# Reading mutations in a minibinder against a fungal CHY-type domain protein

The target is a CHY-type domain-containing protein from fungi.

Target sequence: MASQSRSISSPPSPKAQTQSSDPQPTIHGISLTPLTQCAHWHSPLDIIAVKHACCRKFYACISCHNALETDHKPRVWEKKNWEEKAVFCGKCKRIWSVREYVNGENEEDGTPRCGDCGAGWNPGCKKHWGLYFDLEGGL

Starting minibinder sequence: NKKKRILKKLKIIYKKLKKLSKKVKKSNNLEELQQMYATAMIYDAQVHKLNSNEEDYQMAEDEFDKVYIFLEKIQRKLMEKIYEAKKAQ

Predicted structure:
Amino acid sequence: MASQSRSISSPPSPKAQTQSSDPQPTIHGISLTPLTQCAHWHSPLDIIAVKHACCRKFYACISCHNALETDHKPRVWEKKNWEEKAVFCGKCKRIWSVREYVNGENEEDGTPRCGDCGAGWNPGCKKHWGLYFDLEGGL
Amino acid sequence: NKKKRILKKLKIIYKKLKKLSKKVKKSNNLEELQQMYATAMIYDAQVHKLNSNEEDYQMAEDEFDKVYIFLEKIQRKLMEKIYEAKKAQ
């Protein structure tokens, strides 16, 4: 009976609420929006933040990182570390691994999308992947 | 006209970046490198000011990207050299 469904009555599982309030990484940047747009890039598709291999902090863009971090050697994610959860979707807050992001489905229109929420991400970010990820190493 | 103005300004910035890149390659002096980093960040702000909205970016997307990629490479090289220069002190 629907009463049994009602007995899941309390289970608004703390997980559902916890997932909407799951610990989120701190996103760094200048003039950030809730979607992780920043002072440098704020189109509707500029909604990802990337964790940098050199400091392990999420920044909204390269310019934000370079403005705020001057004291460490720049590094890229080596292929052996591409399972690191390093790509944050600003829309749904899911974090993707480097491998999942780089190998994600490319549509003919060139717009990559979040595998969870379907939000489009800026395809121009691919032009800067070599500043984040080691593209020349083997898979 | 707006496209032409943007392209002209990007070309000027690119020439300045080429000059800066040569200076970065030659210097290992911490104070000089820090000054050049500040200069690179000024150029970064100038390029983003031209990129004030998506329409302006799209008018000159290829030239914007060319400038951004070079600028980012210069900034990365400066960060590396500053780090090494600080370790040498």

All structures here are computed, and every effect on binding is a judgment drawn from the modelled interface, not a measurement.

## 1. Y37R and M41L

What happens when the binder's second helix receives Y37R and M41L?

The mutant is predicted to bind far more tightly and becomes the incumbent, the best design so far. R37 keeps tyrosine's hydrogen bond to the target's N66 backbone and its contact with T70, and also bonds to the E69 backbone. L41 still rests against the target's A67 but leaves N66. Arginine's reach or leucine's compact hydrophobic shape could be helping; their shares cannot be separated.

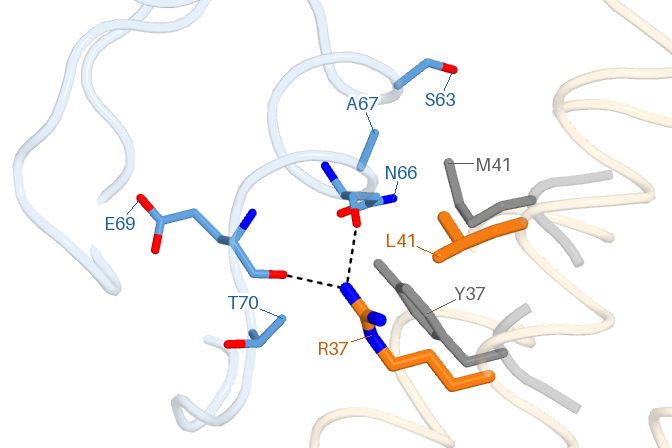
Y37R and M41L beside target S63, N66, A67, E69 and T70, with old side chains gray, new ones orange and target residues blue. In every panel, a dashed line is a polar contact in that particular model; the discussion ignores those that don't recur across predictions.

## 2. E72V

How does E72V, in the binder's third helix, compare with the incumbent?

It is predicted to be highly beneficial and is carried forward. Valine gives up glutamate's hydrogen bond to the target's H128 but stays against I62 and L131, a greasy patch that probably suits it better than a charged group. Elsewhere, binder D65 now bonds to H128, binder N51 bonds to the H40 backbone, and binder F64 meets W41.

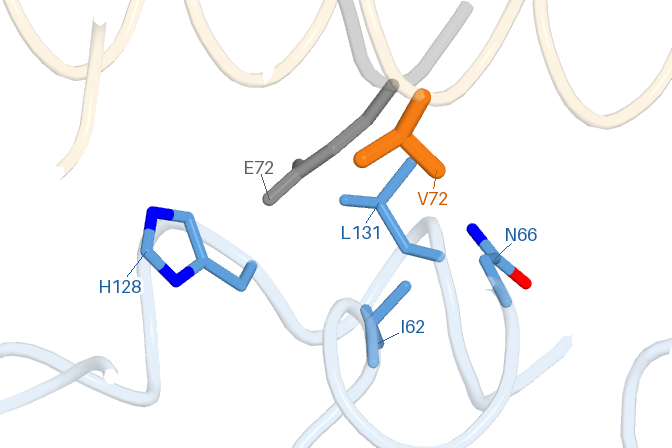
E72V with target I62, N66, H128 and L131.

## 3. H48I and F64A

What follows from H48I in helix 2 together with F64A in helix 3?

Binding is predicted to be much worse, so the incumbent stays. Binder H48 hydrogen-bonds to the target's S63 and H40 backbone and lies against H40 and W41. Isoleucine cannot form such bonds and keeps only the H40 contact. A64 loses phenylalanine's contact with W41, and binder N51 loses its bonds to H40 and H42. Either mutation could be unsettling this end of the interface.

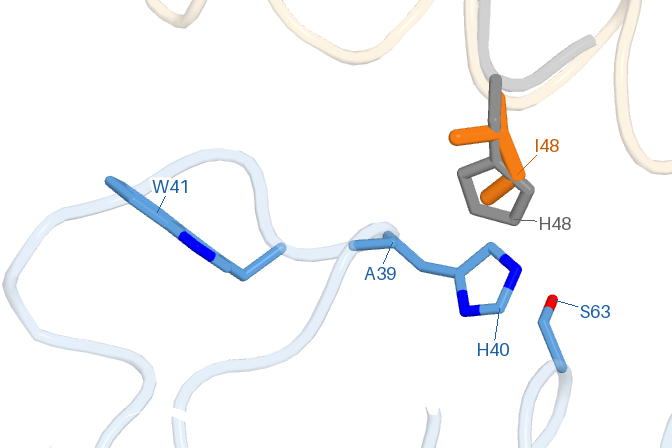
H48I with target A39, H40, W41 and S63.

## 4. N51Q and Y68T

How does the binder fare with N51Q in a loop and Y68T in helix 3?

The pair is predicted to be severely damaging and is dropped. Binder N51 bonds to the target's H40 backbone and, through its own backbone, to H42; the longer glutamine only grazes H42. Binder Y68 contacts the target's W41 and H128 and hydrogen-bonds to S63, while the short threonine just brushes H128. Both losses plausibly contribute.

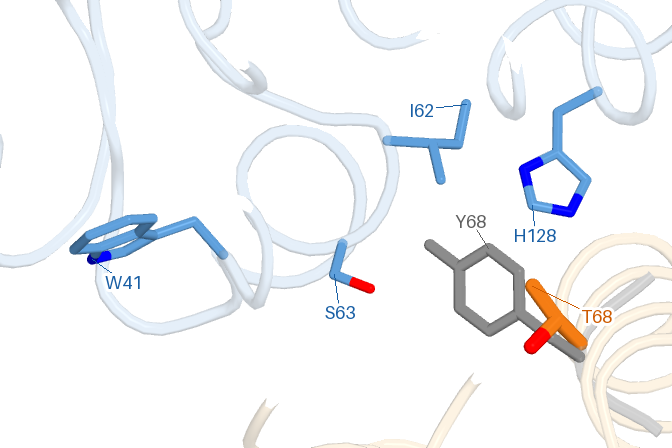
Y68T with target W41, I62, S63 and H128.

## 5. R37N and D65M

What is the effect of R37N in helix 2 combined with D65M in helix 3?

It is predicted to be neutral, and the incumbent remains. N37 loses the bond to the target's N66 backbone and scarcely reaches T70. M65 trades aspartate's salt bridge with K127 and hydrogen bond to H128 for nonpolar contact with both and with W41. Binder E61 also loses its bridge to K127. These polar links may be dispensable, or the new packing may offset their loss.

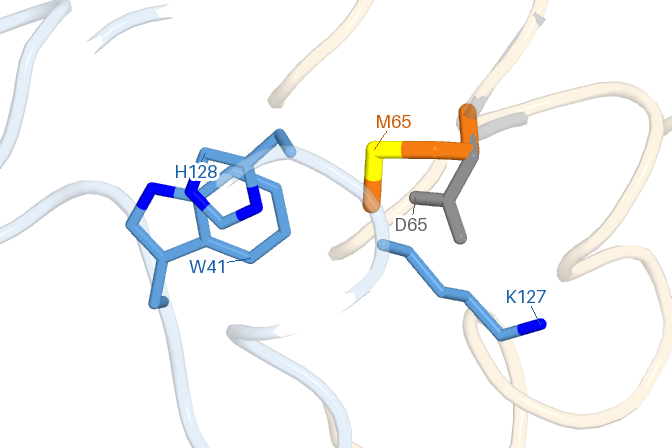
D65M with target W41, K127 and H128.

## 6. R37Y and D44N

Within helix 2, what comes of the reversion R37Y paired with D44N?

The mutant is expected to enhance affinity and takes over as incumbent. Like the arginine in the previous incumbent, Y37 bonds to the target's N66 backbone and touches T70. N44 keeps aspartate's hydrogen bond to the target's S63. The contacts therefore leave the gain unexplained. A neutral amide may be cheaper to bury than a carboxylate, but the tyrosine could also be responsible.

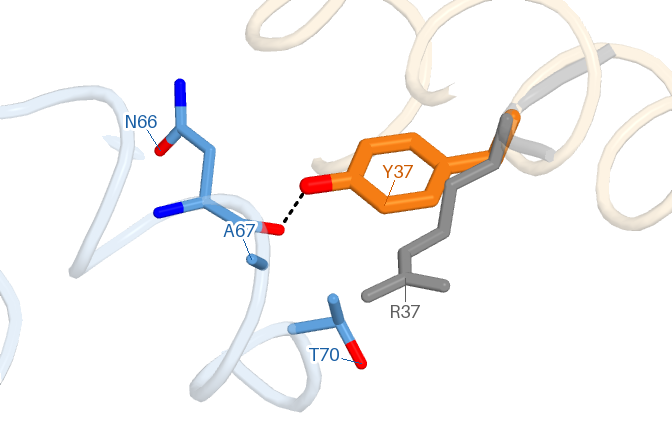
R37Y with target N66, A67 and T70.

## 7. E61W

Does E61W, in helix 3, change the picture?

It is predicted to be tolerated, with no real gain, and is not kept. Glutamate's salt bridge with the target's K127 gives way to a tryptophan lying against that lysine. Lysine offers a hydrocarbon stem as well as a charged tip, which may be why either partner serves.

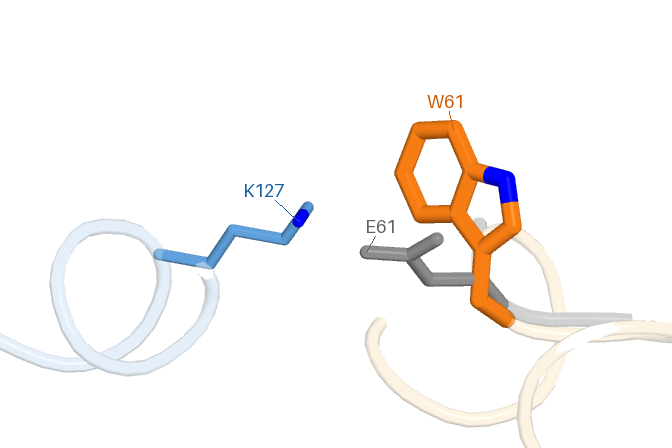
E61W with target K127.

## 8. V72W and R76W

What do V72W and R76W do in helix 3?

This mutant is predicted to bind more weakly and is set aside. W72 retains the target's I62 and L131 and extends to W41, H128 and S63. W76 keeps P74 and L131 and adds the target's V76, but loses arginine's bond to the L131 backbone. Meanwhile, binder N51, F64 and D65 lose links to H40, W41 and H128, respectively. The bulky rings may gain contacts at the expense of the surrounding fit.

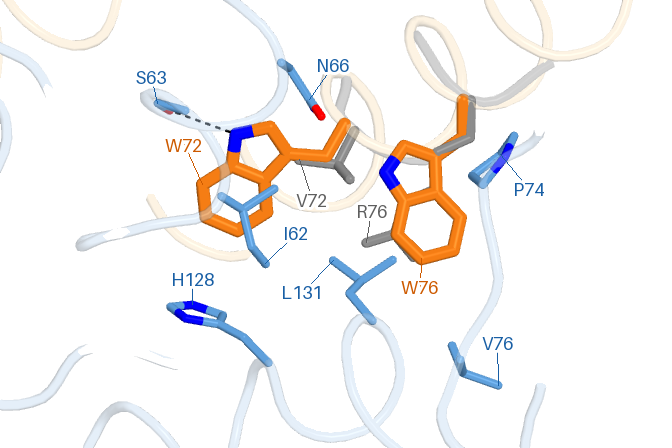
V72W and R76W with target I62, S63, N66, P74, V76, H128 and L131.

## 9. E54Q and Y68F

Where do E54Q and Y68F, both in helix 3, leave the design?

Predicted binding is essentially unchanged, so neither is adopted. Q54 removes a negative charge near the target's D46, stays against S43 and bonds to its backbone. F68 loses the hydrogen bonds to the target's S63 but still contacts W41 and H128. Tyrosine's ring may matter more than its hydroxyl, though Q54 could be masking a cost.

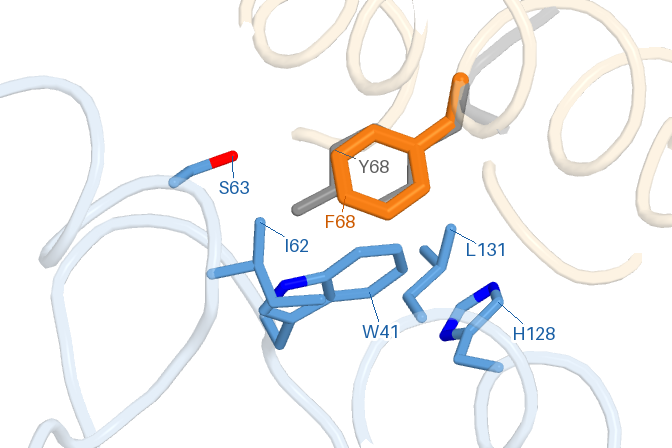
Y68F with target W41, I62, S63, H128 and L131.

## 10. Y37F and H48S

How does helix 2 respond to Y37F with H48S?

The combination is predicted to be strongly deleterious, and the incumbent stands. F37 touches the target's N66 and T70 but has no hydroxyl to bond to the N66 backbone. S48 retains only contact with H40, giving up W41 and the bonds to H40 and S63. Binder F64 also leaves W41, and binder Y68 stops bonding to S63. Since mutant 5 tolerates losing the bond from position 37, H48S is the likelier cause.

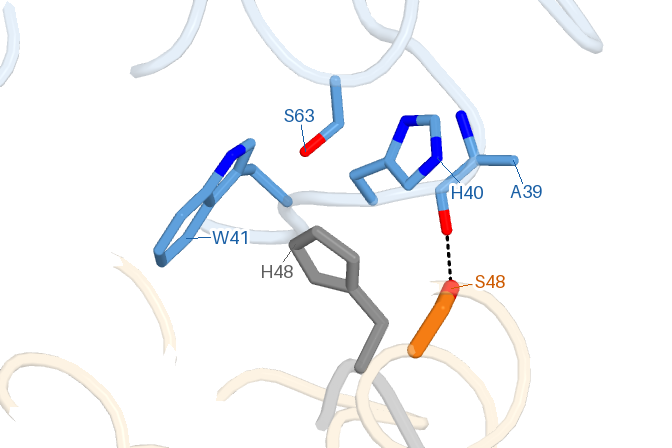
H48S with target A39, H40, W41 and S63.

## 11. H48W and F64W

What results from H48W in helix 2 alongside F64W in helix 3?

The pair is expected to reduce affinity and is not retained. W48 preserves contact with the target's H40, W41 and S63 and the bond to S63, but loses the bond to the H40 backbone, as does binder N51. W64 meets the target's W41 as phenylalanine does. The drop is milder than with isoleucine or serine at 48, hinting that a hydrogen-bonding ring partly replaces histidine, although the accompanying mutations differ.

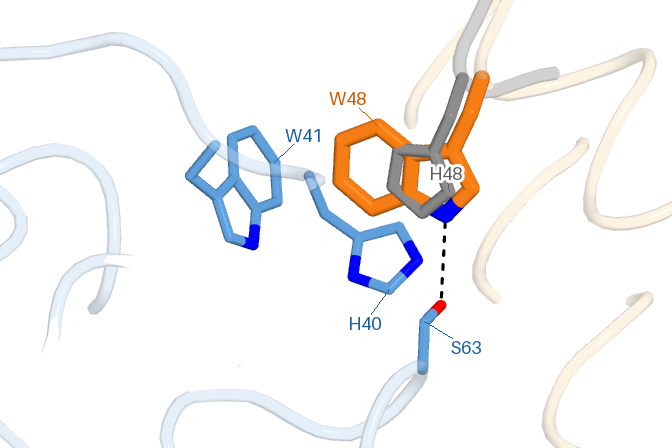
H48W with target H40, W41 and S63.

## 12. F64E and Y68H

How do F64E and Y68H in helix 3 affect binding?

They are predicted to weaken it greatly and are discarded. E64 makes no stable contact with the target, while H68 keeps H128 but loses W41 and S63. Neither position now covers the target's W41, whose broad ring probably prefers hydrophobic neighbors to these more polar side chains.

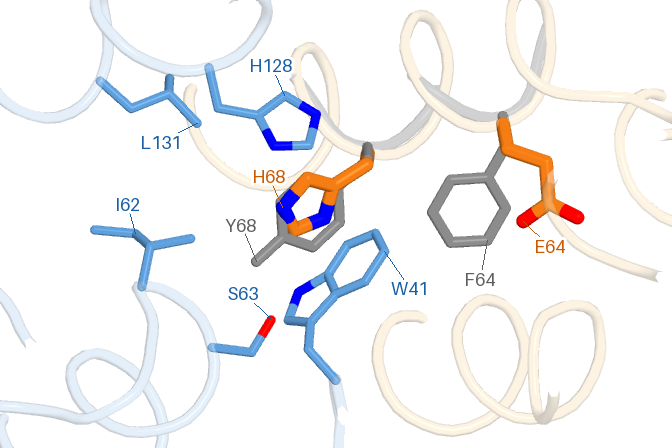
Y68H and F64E with target W41, I62, S63, H128 and L131.

## 13. E54H and D65E

What difference do E54H and D65E make in helix 3?

Their joint effect is predicted to be neutral, leaving the incumbent in place. H54 removes the like charge near the target's D46 and touches H42 as well as S43. E65 keeps the hydrogen bond to the target's H128 and lies against K127 without a salt bridge. As in mutant 5, that bridge appears replaceable.

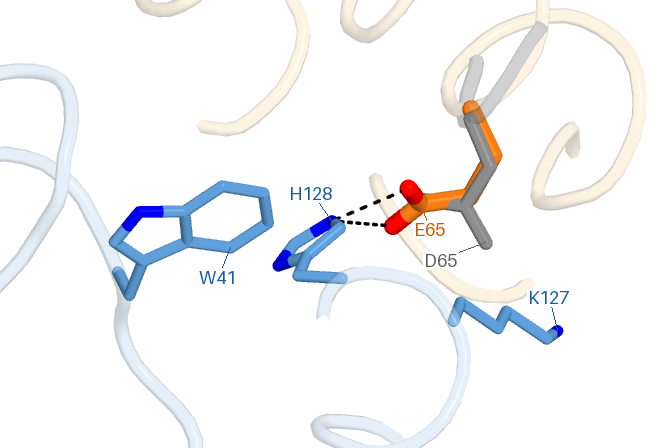
D65E with target W41, K127 and H128.

## 14. R76F and Y83K

Farther along helix 3, what happens with R76F and Y83K?

The pair is predicted to be tolerated but no better, so it is not carried forward. F76 keeps the target's P74 and L131 without the backbone hydrogen bond. K83 leaves the target's H72 and K73 and only skims D71, and binder E84 loses its salt bridge to the target's K73. This end of the interface seems forgiving.

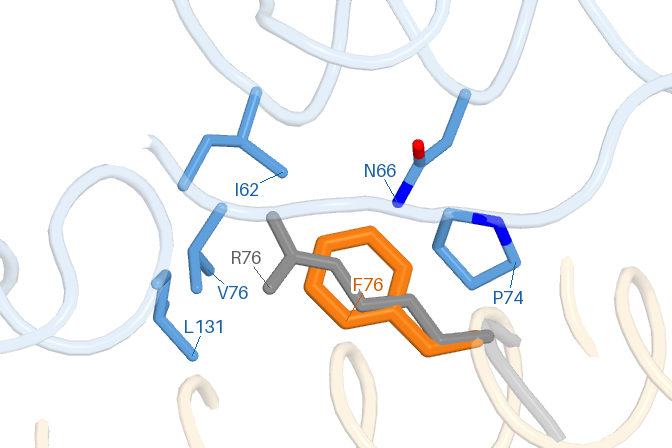
R76F with target I62, N66, P74, V76 and L131.

## 15. L41F and N51Y

What is the outcome of L41F in helix 2 with N51Y in the loop?

The mutant is predicted to bind worse and does not displace the incumbent. F41 touches the target's A67, just as leucine does. Y51 keeps a bond to the target's H40 backbone and contacts W41 and H42, but the backbone bond to H42 disappears. Binder F64 also loses W41. The larger loop residue may disturb this region, though F41 cannot be ruled out.

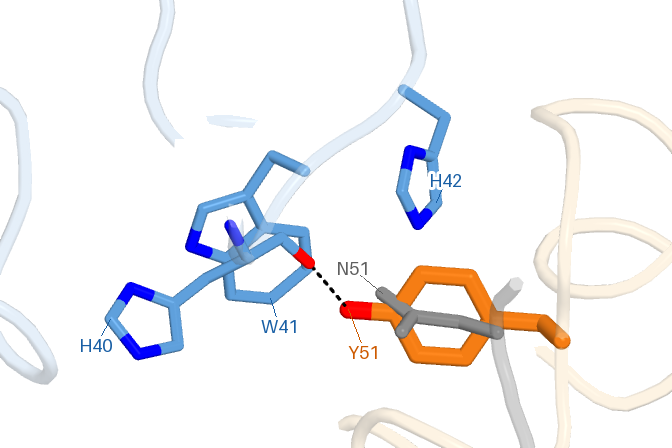
N51Y with target H40, W41 and H42.

## 16. E54D

What does shortening a helix 3 side chain with E54D do?

The change is predicted to be neutral and is not kept. Aspartate touches the target's H42 and S43 and no longer puts its charge close to D46. Together with the glutamine and histidine results, this suggests that the repulsion from binder E54 costs little.

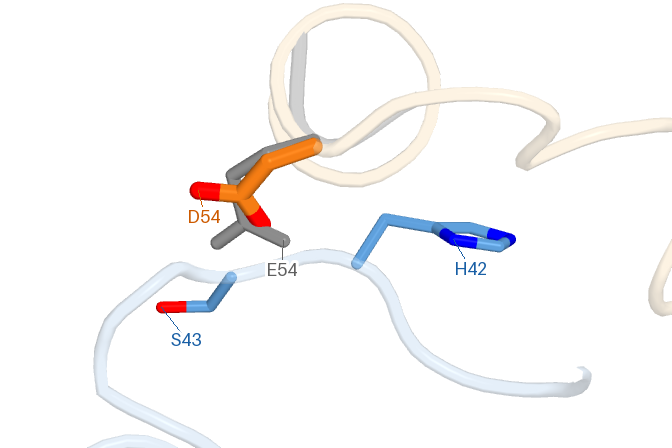
E54D with target H42 and S43.

## 17. E54N and Q75V

How does E54N fare when combined with Q75V, also in helix 3?

The mutant is predicted to bind far more weakly and is rejected. It cannot be placed reliably on the target, so its contacts are unknown. In the incumbent, Q75 lies against the target's N66 and hydrogen-bonds to it, a bond valine's side chain cannot make. Because position 54 accepts several other residues, Q75V is the main suspect, though it is never tested alone.

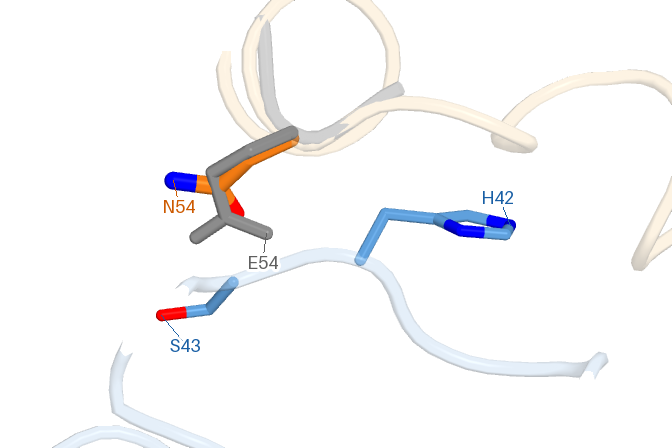
E54N with target H42 and S43, the mutant laid onto the incumbent's pose.

## 18. N44E and Y68F

What happens when N44E in helix 2 accompanies Y68F in helix 3?

The pair is predicted to be deleterious, and the incumbent holds. E44 still bonds to the target's S63 and now presses against it. F68 loses its S63 bonds but contacts W41, I62 and H128, while binder L41 loses the target's A67. Y68F is tolerated in mutant 9, so the longer, charged E44 is the likelier problem, perhaps because S63 now also lacks its tyrosine partner.

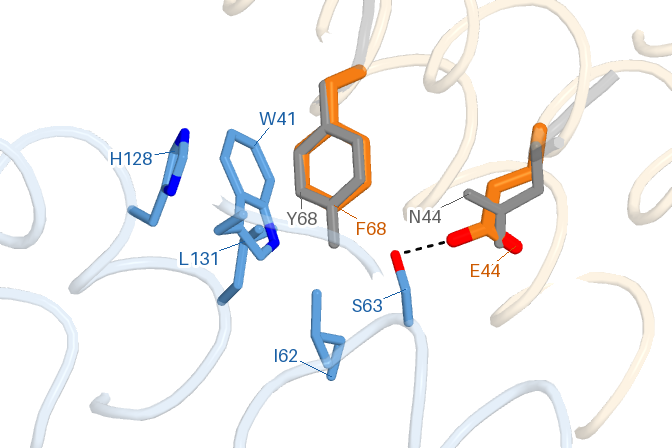
Y68F and N44E with target W41, I62, S63, H128 and L131.

## The best design and what this target favors

Mutant 6 is the overall best. It differs from the start by M41L, D44N and E72V and is predicted to bind far more tightly, with a confidently modelled interface.

Final sequence: NKKKRILKKLKIIYKKLKKLSKKVKKSNNLEELQQMYATALIYNAQVHKLNSNEEDYQMAEDEFDKVYIFLVKIQRKLMEKIYEAKKAQ

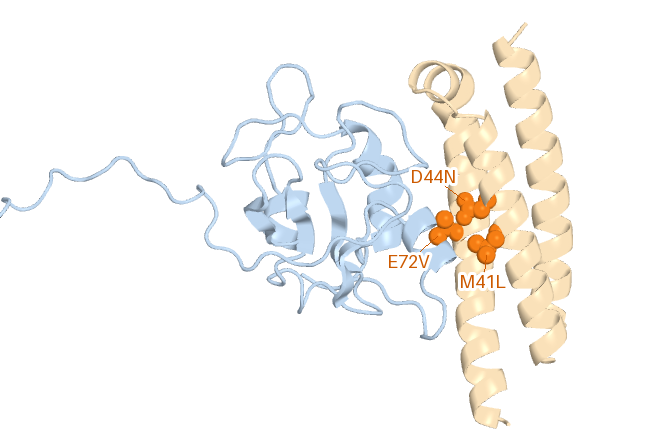
The final complex, with the target pale blue, the binder pale orange and side chains that differ from the start as orange spheres.

The predictions favor a compact hydrophobic residue at binder position 72, facing the target's I62 and L131; this is the only gain traced to a single mutation. Mostly from paired mutations, they also favor hydrophobic aromatic rings at binder 64 and 68 against the target's W41, histidine at 48 bridging H40 and S63, and asparagine at 51 bonding to H40 and H42. Binder Q75, facing N66, looks worth preserving. The best combination in helix 2 has Y37 by the target's N66 and T70, L41 by A67 and a neutral N44 by S63.

Binder positions 54, 61, 65, 76 and 83 appear more permissive, and individual salt bridges to the target's K127 seem replaceable. The predictions argue against glutamate at binder 44 or 72, small or strongly polar replacements for the rings around W41, and extra bulk that adds contacts while disrupting neighboring hydrogen bonds.